User: The target is an antibiotic biosynthesis monooxygenase from Chloroflexota: MAVKVIMERTVSSDNQGELAELLKELRARAIRQPGYVSGETLFSVDRPGAHLVISTWESLRDWKNWEKSPERTELVGKVEALLSEPSKVTVFATTPRAIAEGV
The starting design is a 64-residue minibinder: SAEGVKRLLEAMLARLRILKEARESGDPAIEAAFRQVLRNIKRIARENDQDEAFDALEEILANQ

Backbone model:
Amino acid sequence: MAVKVIMERTVSSDNQGELAELLKELRARAIRQPGYVSGETLFSVDRPGAHLVISTWESLRDWKNWEKSPERTELVGKVEALLSEPSKVTVFATTPRAIAEGV
Amino acid sequence: SAEGVKRLLEAMLARLRILKEARESGDPAIEAAFRQVLRNIKRIARENDQDEAFDALEEILANQ
């Protein structure tokens, strides 16, 4: 049962280059993970530095395994330090019935 | 053989590129095929230590 993970971030102007490199590394590692399907990075036209990442995973379990991994946790810690505000992460399922925990 | 595995992965990667473009239709059958080919590429590449295939996946999926 697939999920979409929406990650909203706003980078400080001084940190845009360093953030881009960290996000590139995060994507490269996520692509190798079991269950990663696809992703899209969008940039706000109205708010400089604001980004939206929408990723698709084959299951909530696959996303949760990646989310809690030491590999991701270390890189995300570096990313959060470069942001003007904390990341916002929201997870959506494709159907209401399919979002029951444990499926 | 190593050469046979590389040719297989190249063919599968070419198919994945076609499926990626076709996904814009929203057709569930295209989505299922895309996910199946992607899973198979990862499995074969991992089982055969083909890091070049993962590099190609990163390029294909870089529009993310």
How does it sit on the target?

Reply: Mostly through its second and third helices. From helix 2, Phe34, Arg35 and Leu38 rest against target Val37, Arg39 pairs with target Glu58, and Lys42 and Arg46 hydrogen-bond to the target backbone. From helix 3, Asp51, Phe54, Asp55 and the binder's own Glu58 surround target Arg32. All structures and binding changes here are computed, not measured.

User: Does K42R leave the binder's affinity intact?

Reply: No, predicted affinity drops. Lys42 hydrogen-bonds to the backbone of target Ile31, Gln33 and Tyr36, whereas the mutant cannot be placed reliably. The site probably suits a compact ammonium group better than arginine's broad, flat tip.

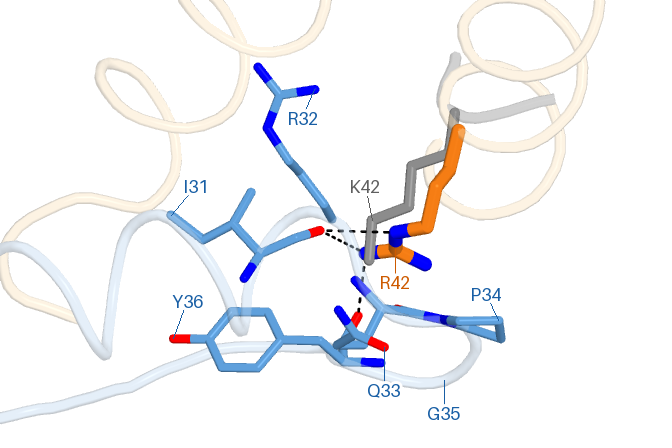
K42R beside target Ile31 through Tyr36, with the old side chain gray, the new one orange and target residues blue. Here and below, any dashes link polar atoms that lie close in one sampled model; a bond that most other predictions lack is treated as absent in the text.

User: Does D49K sacrifice binding strength?

Reply: No, modelled strength is preserved. Neither side chain at this loop position keeps hold of the target, which may explain why reversing the charge is tolerated. The starting design remains the incumbent.

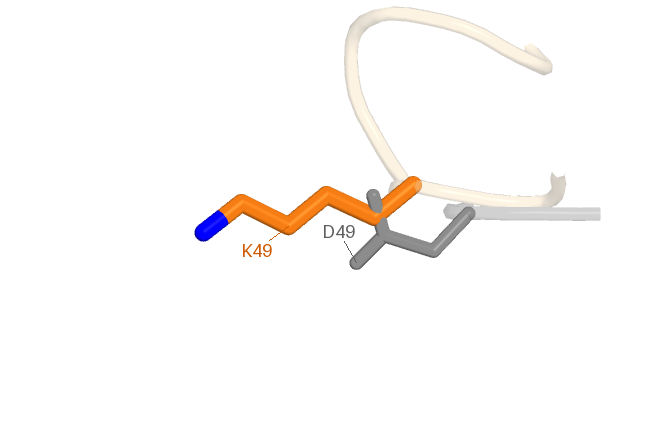
D49K, with no target residue near enough to draw.

User: Assess whether R23M damages binding to the target.

Reply: It does; predicted binding suffers. Arg23, in helix 1, hydrogen-bonds to target Ser38. Methionine cannot donate that bond, and the mutant's pose is uncertain.

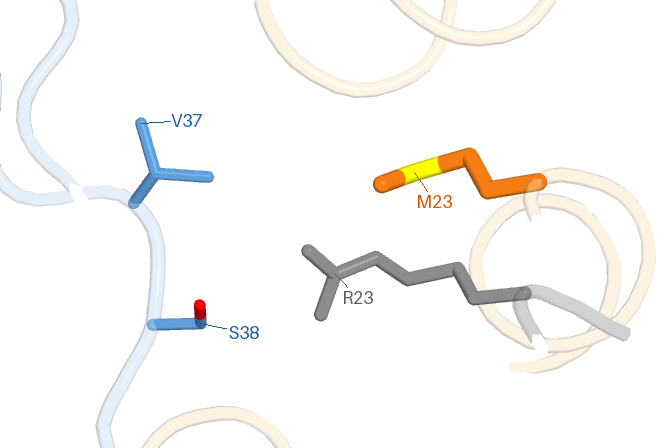
R23M near target Val37 and Ser38.

User: Is affinity intact after R39N?

Reply: No, computed affinity falls sharply. Arg39 forms a salt bridge with target Glu58, and with asparagine no dependable pose emerges. Losing both length and charge is a plausible cause.

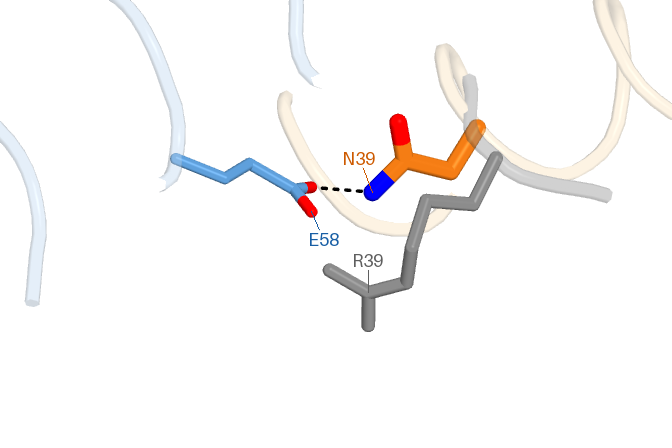
R39N with target Glu58.

User: Does Q64M cost binding strength?

Reply: No, predicted strength is about the same. The binder's terminal residue shifts from target Gly39 to Ser38. Binder Asp55 and Glu58 lose their salt bridges to target Arg32, suggesting those pairs are dispensable.

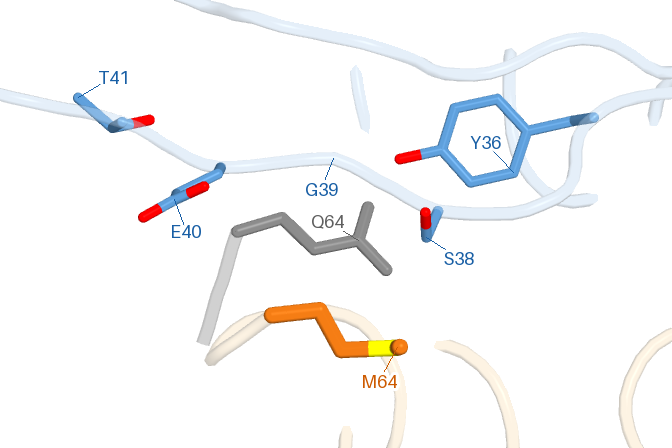
Q64M near target Tyr36 and Ser38 through Thr41.

User: Assess whether Q64H damages binding.

Reply: It doesn't; modelled binding is stable. Histidine gives up the contact with target Gly39 and finds no lasting replacement, so that contact seems to contribute little. The incumbent keeps Gln64.

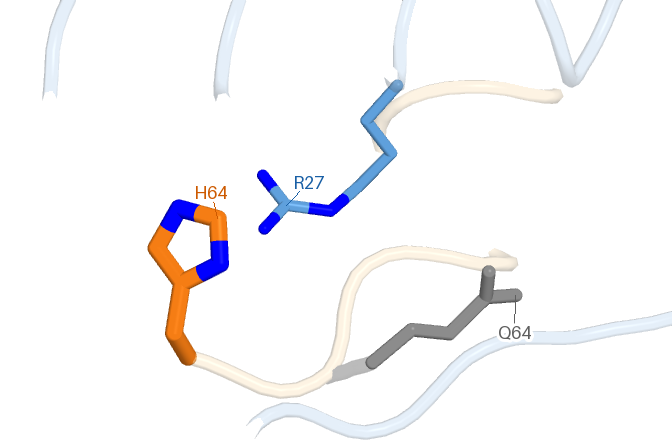
Q64H near target Arg27, with the old binder overlaid on the new pose.

User: Does A62T leave affinity intact?

Reply: Predicted affinity actually increases greatly, and this mutant becomes the incumbent. Ala62, in the binder's tail, has no stable contact, while threonine nestles against target Arg27 and Gly39. Binder Glu58 gains packing and a salt bridge with target Arg27, and binder Arg35 moves from target Val37 to target Glu58. Binder Leu38 and Asp55 release target Val37 and Arg32, respectively. The larger, branched side chain may anchor the tail between the target's helix and strand.

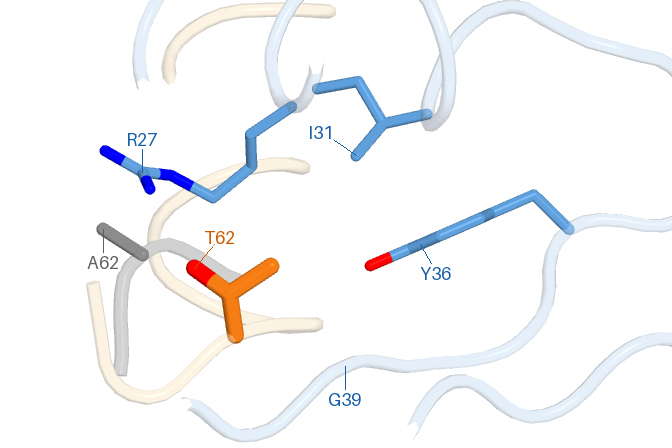
A62T among target Arg27, Ile31, Tyr36 and Gly39.

User: Does N63I sacrifice binding strength?

Reply: Yes, the predicted loss is large. Both residues touch target Glu40 and make a backbone hydrogen bond with target Gly39, but only asparagine bonds to the backbone of target Thr41. Packing also lapses between binder Glu58 and target Arg27, and between binder Thr62 and target Gly39. The amide probably helps align the tail.

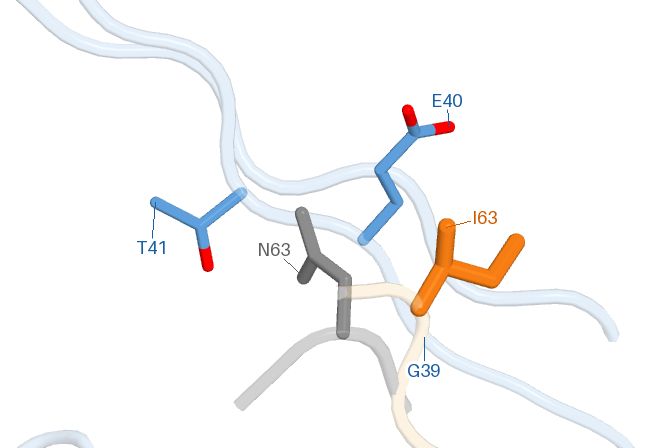
N63I alongside target Gly39, Glu40 and Thr41.

User: Assess whether R39K harms binding.

Reply: It does; computed binding weakens. Lysine retains the salt bridge to target Glu58, so charge alone appears insufficient. Binder Leu38 regains target Val37, but binder Arg35, Glu58 and Thr62 lose packing. Arginine's longer reach and forked tip may hold a better geometry.

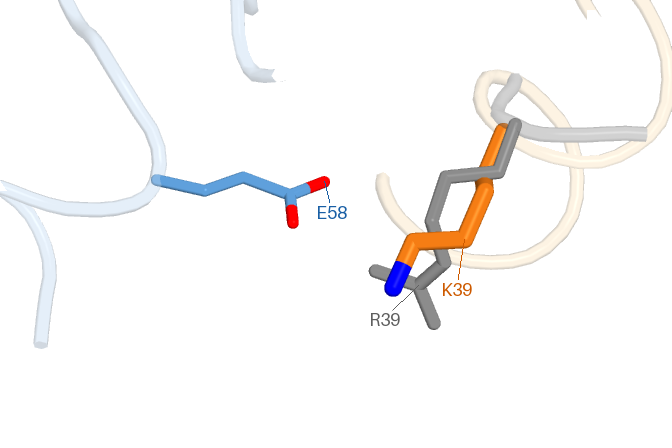
R39K with target Glu58.

User: Does affinity hold with F54L?

Reply: No, it is predicted to drop steeply. Phe54 lies against target Arg32, and the leucine mutant has no trustworthy pose. An aromatic ring likely offers arginine a flat, electron-rich surface that leucine lacks.

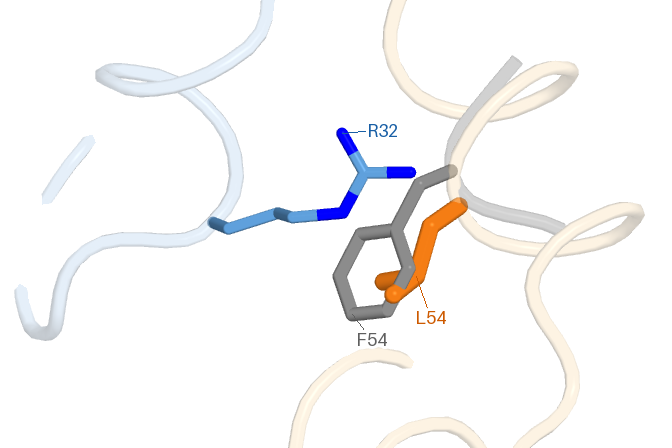
F54L beside target Arg32.

User: Does R39Q sacrifice strength?

Reply: Yes, modelled strength declines. Glutamine touches and hydrogen-bonds to target Glu58 but cannot form a salt bridge. Binder Glu58 loses packing with target Arg27, and binder Thr62 and Asn63 lose contacts with target Gly39, suggesting that the effect spreads across the interface.

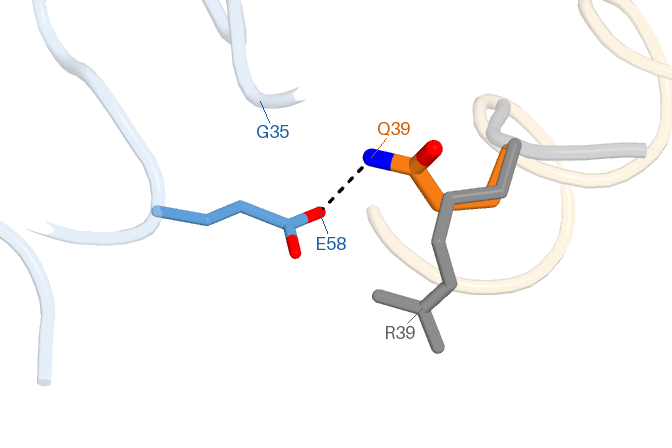
R39Q near target Gly35 and Glu58.

User: Assess whether L61Y damages binding.

Reply: It does; predicted binding suffers badly. Leu61, ending helix 3, touches target Tyr36 and bonds backbone to backbone with target Gly39. Tyrosine spreads over target Ile31, Tyr36, Val37 and Ser38 and bonds to the Val37 backbone, but loses the Gly39 bond. Binder Glu58 also leaves target Arg27. Despite further contacts gained elsewhere, the bulky ring seems to push the binder out of position.

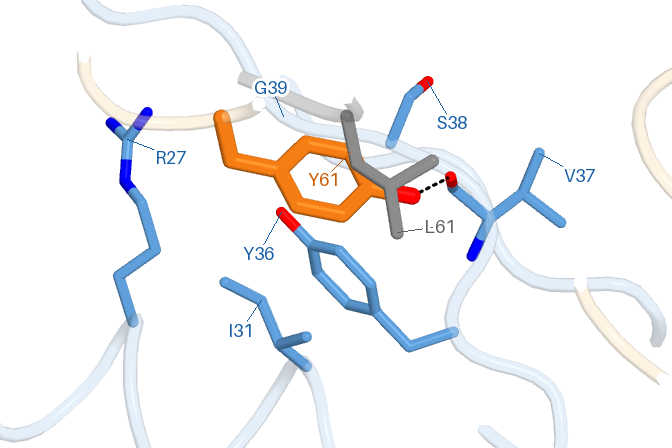
L61Y among target Arg27, Ile31 and Tyr36 through Gly39.

User: Does R35L leave affinity intact?

Reply: Computed affinity actually rises, so R35L joins A62T in the incumbent. Arg35 leans on target Glu58 without a salt bridge; leucine keeps that contact and adds target Val37. A nonpolar side chain plausibly suits the valine better.

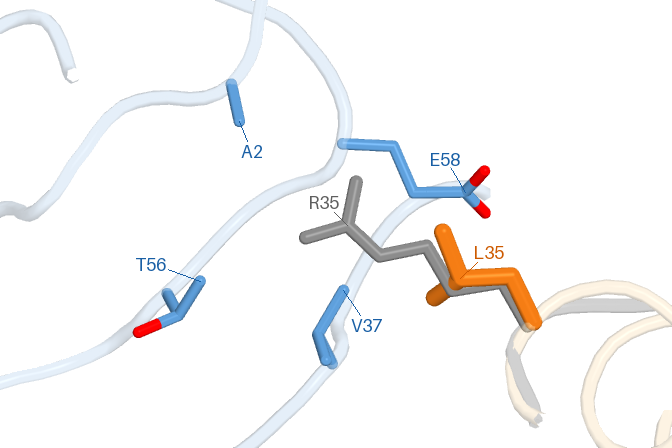
R35L near target Ala2, Val37, Thr56 and Glu58.

User: Does Q50E sacrifice binding strength?

Reply: No, predicted strength is preserved. This loop position makes no persistent target contact either way, though binder Gln64 loses its hydrogen bond to target Thr41. The mutation is not kept.

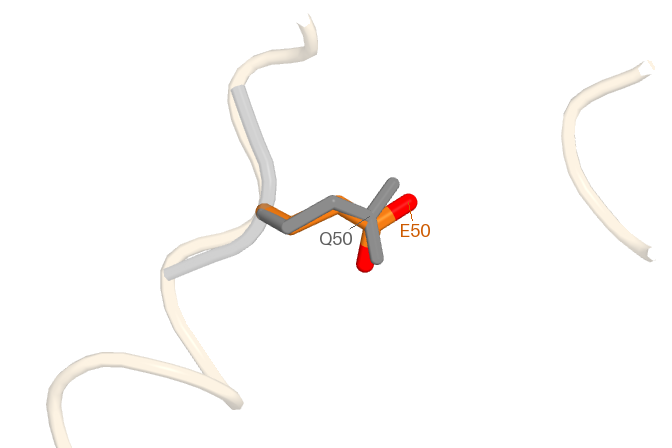
Q50E, with no target residue within drawing range.

User: Assess whether R39I impairs binding.

Reply: It does; modelled binding is far weaker. Isoleucine only grazes target Glu58, and binder Gln64 loses its bond to target Thr41. The likely problem is a short hydrocarbon facing a carboxylate where a salt bridge belongs.

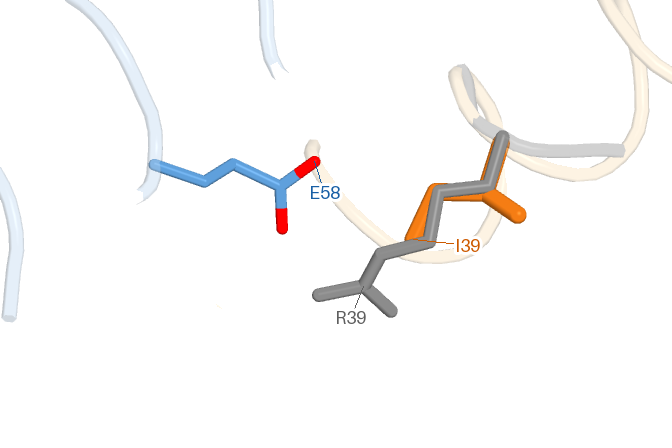
R39I with target Glu58.

User: Is affinity intact with L61I?

Reply: Yes, it is predicted to hold. Isoleucine keeps leucine's contacts with target Tyr36 and Val37 and the Gly39 backbone bond, and adds target Ile31 and Ser38. Its similar size probably preserves the fit, but the extra packing brings no clear gain, so Leu61 stays.

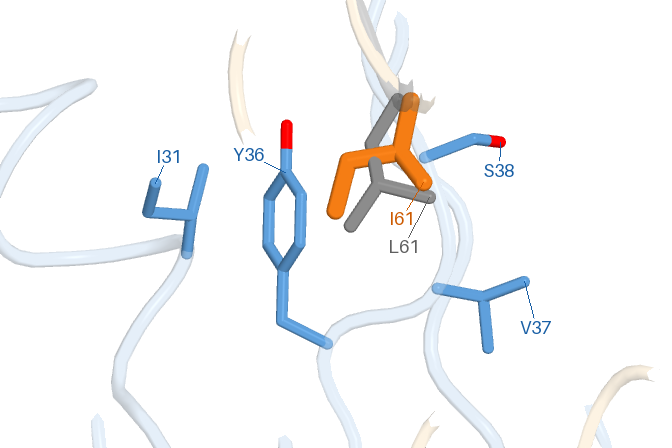
L61I among target Ile31, Tyr36, Val37 and Ser38.

User: Does R39V cost binding strength?

Reply: Yes, the computed cost is heavy. Valine scarcely reaches target Glu58, and binder Thr62 and Gln64 lose contacts with target Gly39 and Thr41, respectively. As with isoleucine, the missing reach and charge probably matter.

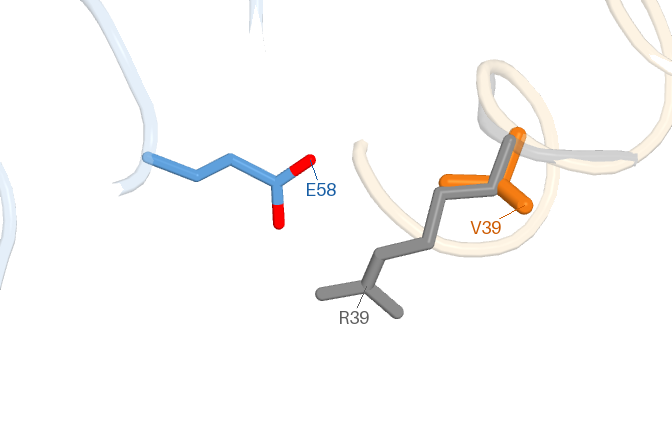
R39V with target Glu58.

User: Assess whether R46E damages binding.

Reply: It doesn't; predicted binding is stable. Arg46 hydrogen-bonds to the backbone of target Arg32, while glutamate forms a salt bridge with its side chain. One interaction apparently offsets the other, and the incumbent stands.

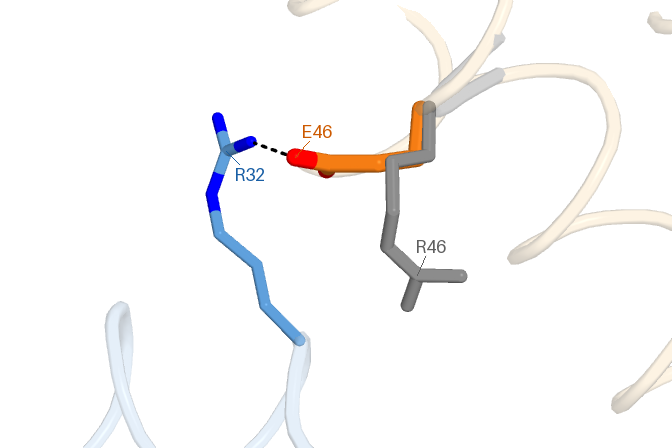
R46E beside target Arg32.

User: Which design is best overall?

Reply: The one carrying A62T and R35L, which has a confidently modelled interface and is predicted to bind far better than the start: SAEGVKRLLEAMLARLRILKEARESGDPAIEAAFLQVLRNIKRIARENDQDEAFDALEEILTNQ

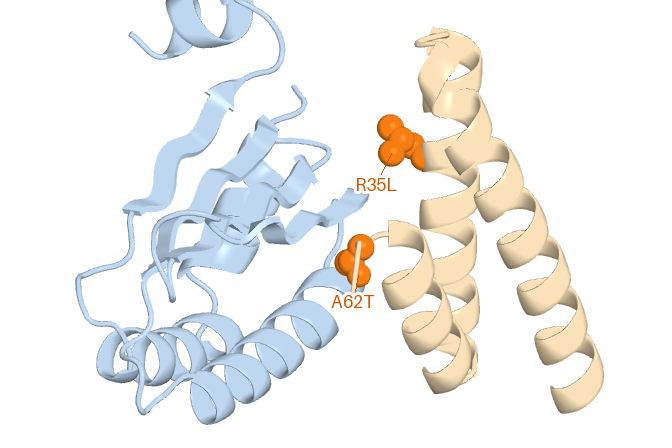
The final complex, with the target pale blue, the binder pale orange and the A62T and R35L side chains as orange spheres.

User: What does this target want from a binder?

Reply: On binder helix 2, the predictions favor nonpolar Leu35 against target Val37, long, charged Arg39 opposite target Glu58, and Lys42 donating hydrogen bonds to the target backbone. On helix 3, they favor aromatic Phe54 against target Arg32 and a medium aliphatic residue at 61. Acidic binder Asp51 and Glu58 pair with target Arg32 and Arg27, though neither is tested directly. In the tail, they favor small, branched Thr62 against target Arg27 and Gly39, and the Asn63 amide bonded to the target strand.

They disfavor every tested replacement of binder Arg39, especially the short ones, along with methionine at 23, arginine at 42, leucine at 54, tyrosine at 61 and isoleucine at 63. Binder positions 46, 49, 50 and 64 tolerate the mutations tried, without predicted gain.